Researcher: The target is the immunity protein Imm1 from an unclassified Streptomyces: MSGQHDRNCAVVYSLDRPTMPSGYRDHELAVGVDRVAQVGALTLALDDGYVSKGSIDRGIGEYMLLGHVREFMPGSEIPIELVRQAVKEFLGNGGEIPTCIEWQEEEF

The starting minibinder is: QSKRRLLIIFDDGTTVEIEFDYDAKKLRVTRRPPDDPDNPQIKEFDISSPPIISVDGNRLTITYKGMILLSRKQGSLN

Folding the sequences together gives this model.
């Protein structure tokens, strides 16, 4: 088994958004942080998938999420301070897409 | 709406609900460990605007106007 990952994710939901009739939430914000490198990355699943757009490129970012490795696109990492501001905005705006960072569509 | 609420699920399954009430000027943080969800840990703070929330995989830090209100690693009681 490879060693413990230094990069971890949490999943954030706004409880100000309505639950869909299916019972699923209409959104999911994943917040990845690498505290050693002081960077992070975000994905926001709405109707479409979005990932943060940054100038920091360390290749594919591997962050641990609920026992699984989550891969973030090259060029998705941003300074950790912007990650914090995005979560603050997400709280304050009732779960709308944060405007304090740039986003790009997730590509597969 | 006078309240704003987030639910955060951390890597170990711990959940934290963060609620800011604009009218009451209160922040409430409710932590539920995955192995004892019926005994939530609740902290409240008197603040006038939404705080900065730092989610560092296994650590939650809440900062208000440059002051740390709460900094908690997964598995910690406080």
């Amino acid at each position: 088994m490879s060693g413990q990952h230094d990069r971890n994710c949490a999943v954030v939901y706004s409880l100000d958004r309505p639950t869909m009739p299916s019972g699923y939430r209409d959104h999911e914000l994943a917040v990845g942080v690498d505290r050693v490198a002081q960077v992070g990355a975000l994905t926001l699943a709405l109707d479409d998938g979005y990932v943060s757009k940054g100038s920091i490129d360390r290749g594919i970012g591997e962050y641990m999420l609920l026992g699984h490795v989550r891969e973030f696109m090259p060029g998705s990492e941003i300074p950790i301070e912007l990650v914090r501001q995005a979560v603050k905005e997400f709280l304050g705006n009732g779960g709308e897409i944060p405007t304090c960072i740039e986003w790009q569509e997730e590509e597969f | 709406q006078s309240k704003r609420r987030l639910l955060i699920i951390f890597d170990d399954g711990t959940t934290v609900e963060i609620e800011f009430d604009y009218d009451a000027k209160k922040l409430r943080v409710t932590r539920r460990p995955p192995d004892d969800p019926d005994n939530p840990q609740i902290k409240e703070f008197d603040i006038s605007s939404p705080p900065i929330i730092s989610v560092d995989g296994n650590r939650l830090t809440i900062t208000y106007k440059g002051m740390i209100l709460l900094s908690r690693k997964q598995g910690s009681l406080n």

Modeller: Every verdict on binding, like every structure here, comes from prediction rather than measurement.

Researcher: The first round is R5A. What does that binder arginine touch, and how does alanine fare?

Modeller: R5, in strand 1, rests against target L15 and hydrogen-bonds with L15 and D16. Predicted affinity falls. Alanine keeps the main-chain bonds but loses an additional bond to the backbone of target L15. Arginine's reach or charge may be what is missed. The starting sequence remains the working design.

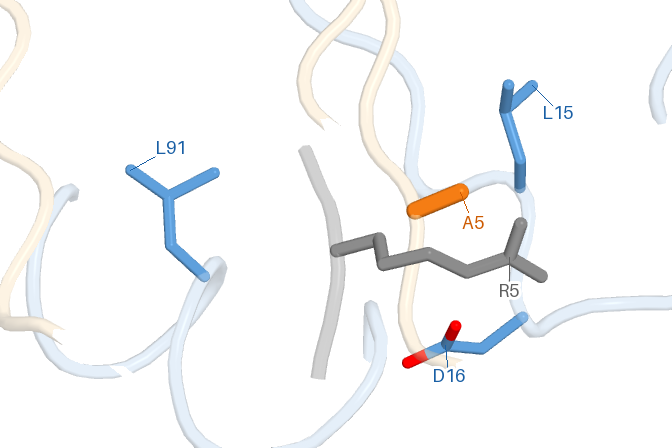
R5A beside target L15, D16 and L91, with the old side chain gray, the new one orange and target residues blue. In every panel, a dashed line is a polar contact in that particular model; the discussion ignores those that don't recur across predictions.

Researcher: What about L6K/L7I, further along that strand?

Modeller: Binder L6 nestles among target V12, S14, F90 and L91, while L7 pairs its backbone with target Y13 and touches L15. The predicted effect is strongly negative, and no reliable bound arrangement emerges. Putting charged lysine in a mostly hydrophobic patch is a plausible cause, though this round cannot separate the replacements.

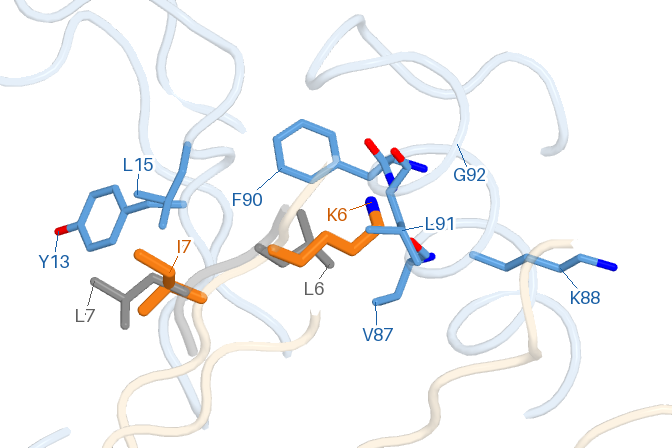
L6K/L7I overlaid on the earlier design's pose, near target Y13, L15, F90 and L91.

Researcher: And K25G/T61K?

Modeller: These sit in binder strands 3 and 6, neither in steady contact with the target. Predicted affinity falls. The new residues also make no lasting contact, and small shifts around binder R4 and R5 offer no clear explanation. Glycine might loosen its strand.

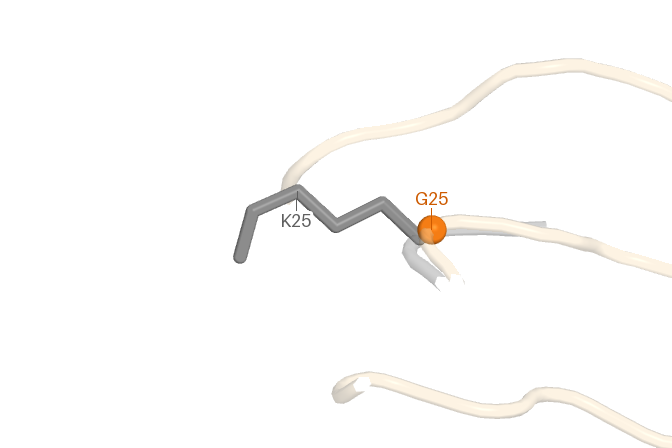
K25G with the old binder overlaid on the new pose and no target residue near enough to draw.

Researcher: How does L7I/I52R do?

Modeller: Binder L7 lies against target Y13 and L15, and I52, in strand 5, against target R84. The pair has a negative predicted effect. Those contacts survive, and R52 even adds a salt bridge to target E81, although binder R5 loses a hydrogen bond. The contacts do not settle which replacement is responsible.

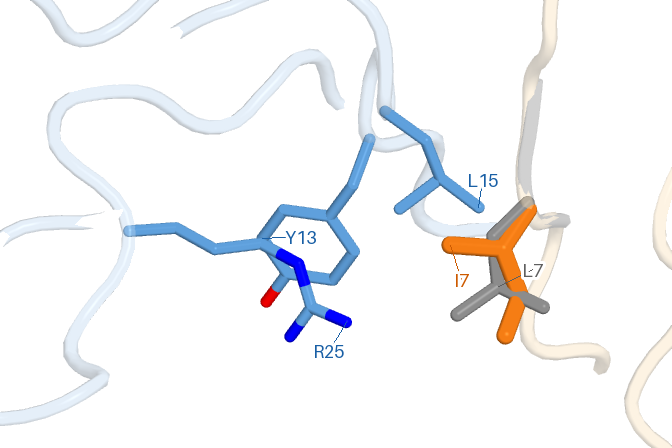
L7I beside target Y13, L15 and R25.

Researcher: What happens with D56V?

Modeller: D56, in a binder loop, leans on target V33 and R35. Predicted affinity is essentially unchanged. Valine touches the same residues, which suggests that either side chain can supply this packing. The working design keeps aspartate.

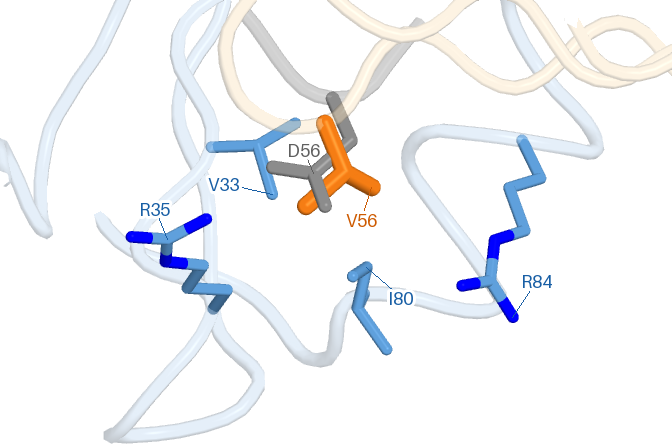
D56V near target V33, R35, I80 and R84.

Researcher: Back in strand 1, what does R4S do?

Modeller: Binder R4 lies across target L91, G92 and G94 at a helix end, hydrogen-bonding to the G92 backbone. With serine, predicted affinity falls. S4 bonds to target D16 instead, and binder D11 loses its bonds to target L66 and G67. Serine is probably too short to reach the helix end, where exposed carbonyls would suit arginine.

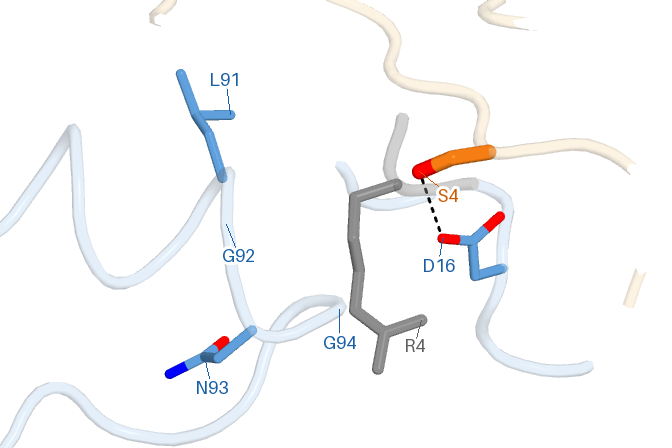
R4S with target D16 and L91 through G94.

Researcher: And F10E/D11S, at the other end of that strand?

Modeller: Binder F10 only grazes target A10 and L66. D11, in the following loop, touches target M64 and bonds to the backbones of L66 and G67. The predicted effect is positive, and both replacements enter the working design. E10 lightly brushes target C9, A10, L65 and L66, while S11 meets target N8 and forms a main-chain bond with L66. This segment may settle more comfortably, but neither replacement can take the credit alone.

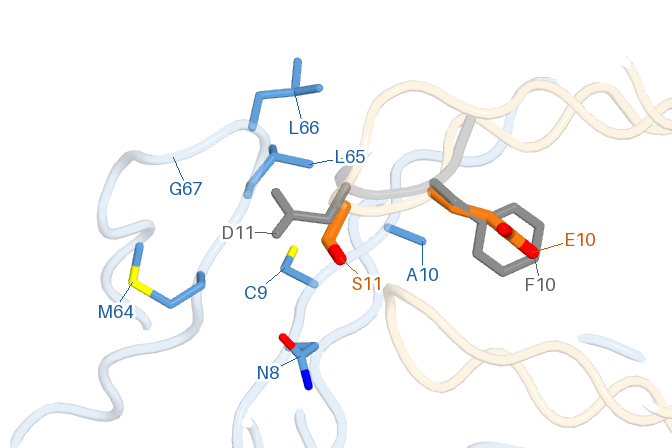
F10E/D11S among target N8, C9, A10 and M64 through G67.

Researcher: On that background, how does D56N fare?

Modeller: Binder D56 now forms a salt bridge with target R35, besides touching it and V33. Predicted affinity falls. Asparagine retains the packing but loses the salt bridge. Since the two side chains are nearly the same size, the missing charge is the likely cause.

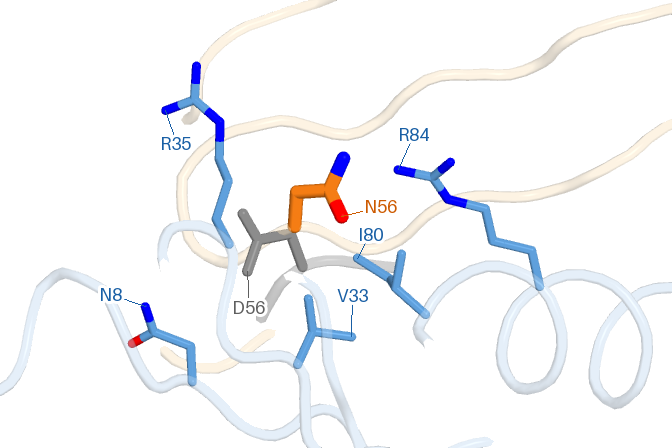
D56N near target N8, V33, R35 and R84.

Researcher: What about R5E?

Modeller: Binder R5 still rests on target L15, with main-chain bonds to L15 and D16. Predicted affinity falls steeply, and the binder cannot be placed with confidence. Glutamate may be repelled by target D16. That would fit R5A too: removing the positive charge costs something, and reversing it costs more.

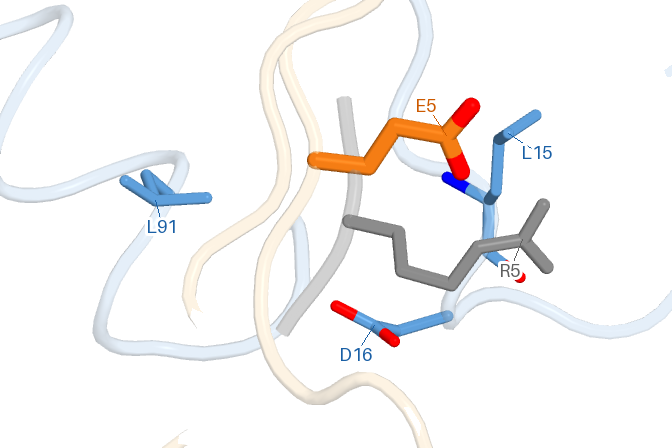
R5E superimposed on the earlier design's pose, beside target L15, D16 and L91.

Researcher: What does G57L do?

Modeller: This binder loop glycine makes only glancing contact with target N8. The predicted effect is negative. Leucine sits more fully against N8, so the contacts do not explain the loss. Perhaps the loop needs a backbone shape that glycine adopts more easily.

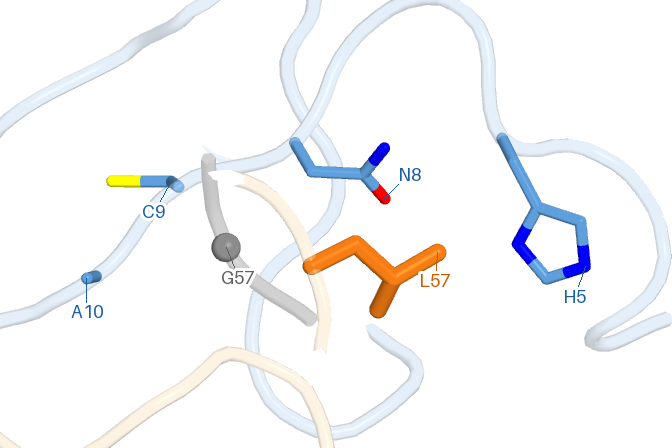
G57L beside target H5, N8, C9 and A10.

Researcher: And S54D?

Modeller: S54, in binder strand 5, touches target R84 and hydrogen-bonds to it. Predicted affinity rises, so D54 joins E10 and S11 in the working design. Aspartate forms salt bridges with both target R35 and R84, and a short acidic side chain between two arginines probably accounts for the gain. Elsewhere, binder I9 gains packing against target V11 and Y13, and binder Y22 bonds to target G92, while S11 loses its bond to target L66.

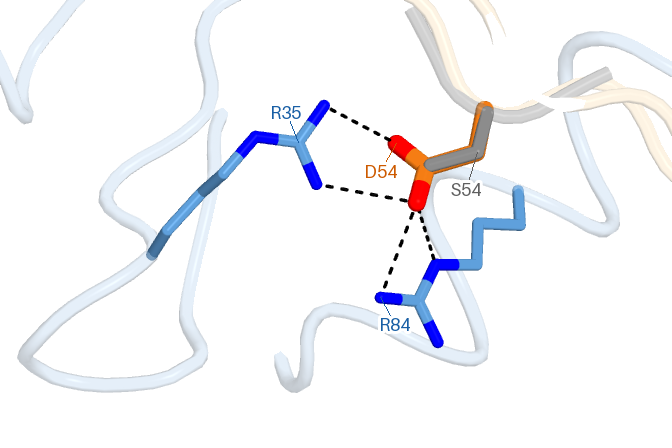
S54D with target R35 and R84.

Researcher: How about P51V/G75E?

Modeller: Both are in binder loops. P51 skims target K88 and L91, while G75 has no stable contact. Here the predicted effect is strongly negative. V51 skims only K88, E75 finds no steady partner, and binder Y22 and P50 both let go of target G92. Proline may shape the approach to strand 5, but G75E could also contribute.

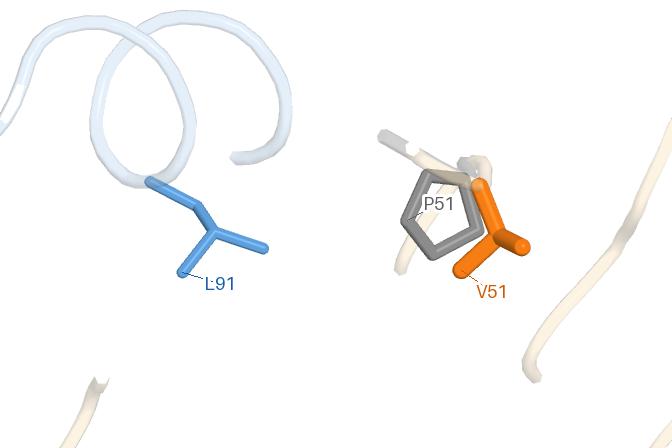
P51V near target L91.

Researcher: What comes of P33L/V55I?

Modeller: Binder P33 is a loop residue with no consistent target contact, and V55, in strand 5, sits against target A10. Predicted affinity falls. L33 remains unengaged, while I55 only grazes target A10, V12, V33 and V87. The larger side chain may fit less well, although losing the proline could matter too.

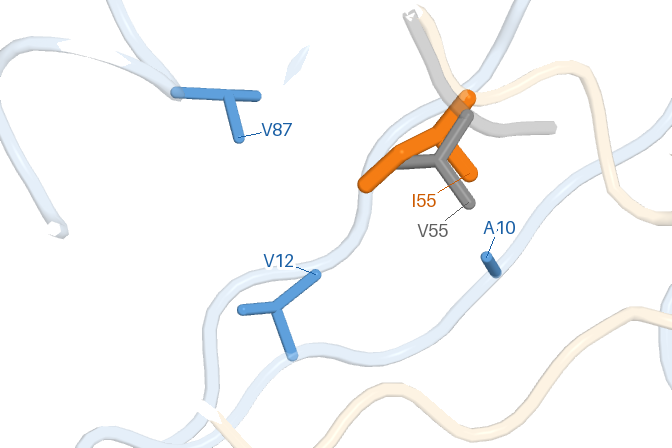
V55I among target A10, V12 and V87.

Researcher: What does R4M do?

Modeller: Binder R4 still covers target L91 and G92 and bonds to the G92 backbone. Predicted affinity falls sharply. Methionine makes only faint contact with target D16 and L91, and the bond is gone. Taken with R4S, this suggests that neither length nor polarity alone is enough: arginine offers reach together with a charged, hydrogen-donating tip.

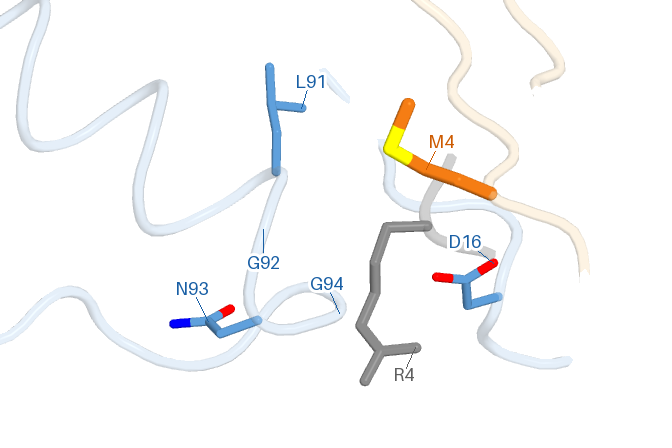
R4M with target D16 and L91 through G94.

Researcher: And S11D/D54T?

Modeller: Binder S11 now just brushes target C9 and L66, while D54 bridges target R35 and R84. The predicted effect is negative. D11 bonds to the target L66 backbone and T54 to target R84, but both salt bridges from position 54 disappear. Their loss is the likelier cause given S54D, though this round does not isolate it.

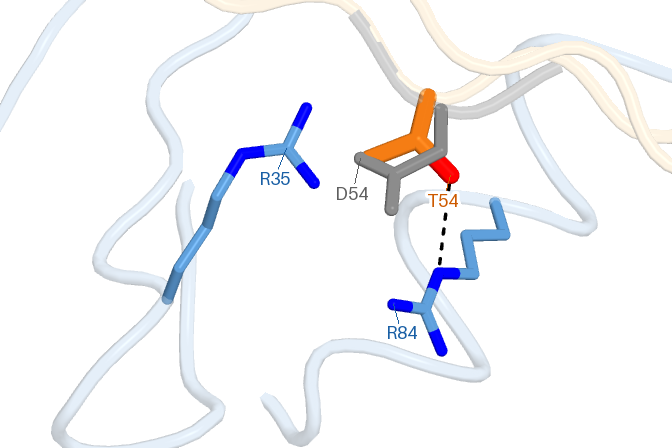
D54T with target R35 and R84.

Researcher: How does D56I fare?

Modeller: In the working design, D56 touches target N8 and V33, pairs its backbone with C9 and forms a salt bridge with R35. Predicted affinity falls a long way. Isoleucine merely rests against target V33 and R35. Valine's earlier neutral result comes from a design without that salt bridge or backbone pairing, so there is probably more to lose now.

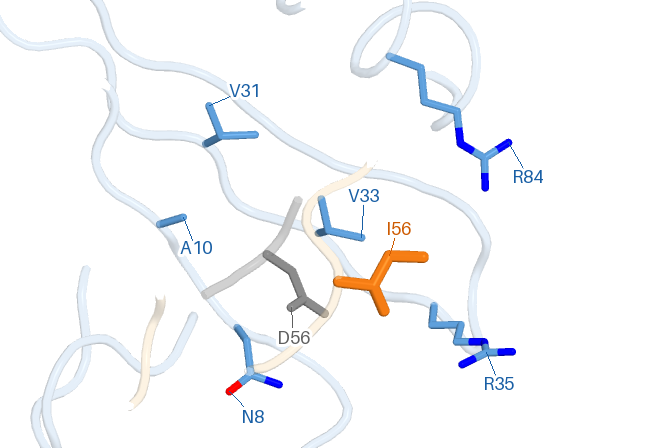
D56I near target N8, A10, V33 and R35.

Researcher: What about D54M/R59H?

Modeller: Binder D54 pairs with target R35 and R84, while binder R59, in strand 6, lies against R35 despite their like charges. The predicted effect is heavily negative. M54 contacts target V33, I80 and R84, and H59 hydrogen-bonds to target R35. New packing and reduced repulsion apparently cannot make up for the lost salt bridges, though each replacement's share is unknown.

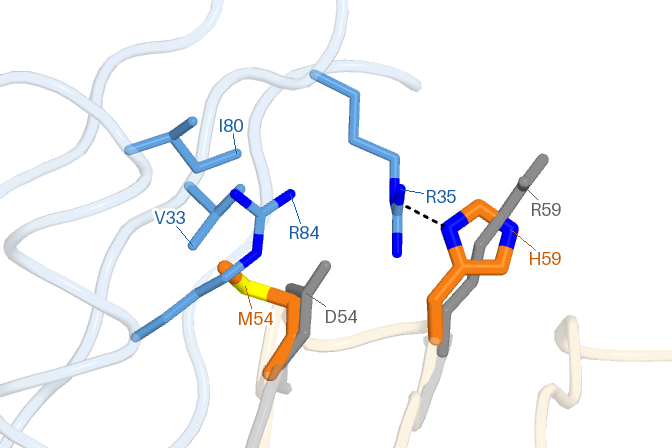
D54M/R59H among target V33, R35, I80 and R84.

Researcher: Which design comes out best overall?

Modeller: The one carrying F10E/D11S/S54D, with a confidently modelled interface and predicted affinity far above the start: QSKRRLLIIESDGTTVEIEFDYDAKKLRVTRRPPDDPDNPQIKEFDISSPPIIDVDGNRLTITYKGMILLSRKQGSLN

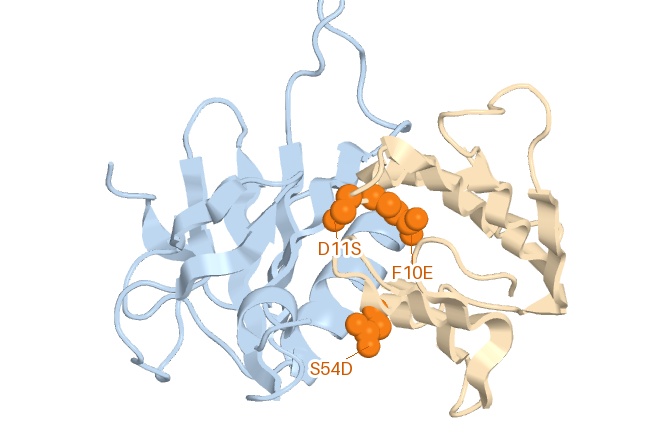
The whole final complex, with the target pale blue, the binder pale orange and side chains that differ from the start as orange spheres.

Researcher: So what does this target want from a binder?

Modeller: The predictions favor a paired strand supported by hydrophobic packing. Binder R5, L7 and I9 make backbone bonds with target L15, Y13 and V11, while binder L6, I8 and I53 cover the nonpolar surface formed by target V12, V87, F90 and L91. Arginine is preferred at binder position 4, reaching the target G92 backbone, and at position 5, near target D16. Aspartate is preferred at binder positions 54 and 56, facing the basic patch of target R35 and R84. E10 and S11 are supported as a pair.

The predictions argue against removing those arginines or aspartates, or putting leucine in place of binder G57. More tentatively, since the evidence comes from paired replacements, they favor keeping binder L6 hydrophobic and leaving P51 and V55 alone. Extra hydrophobic contact appears to be a poor trade for a well-placed salt bridge here.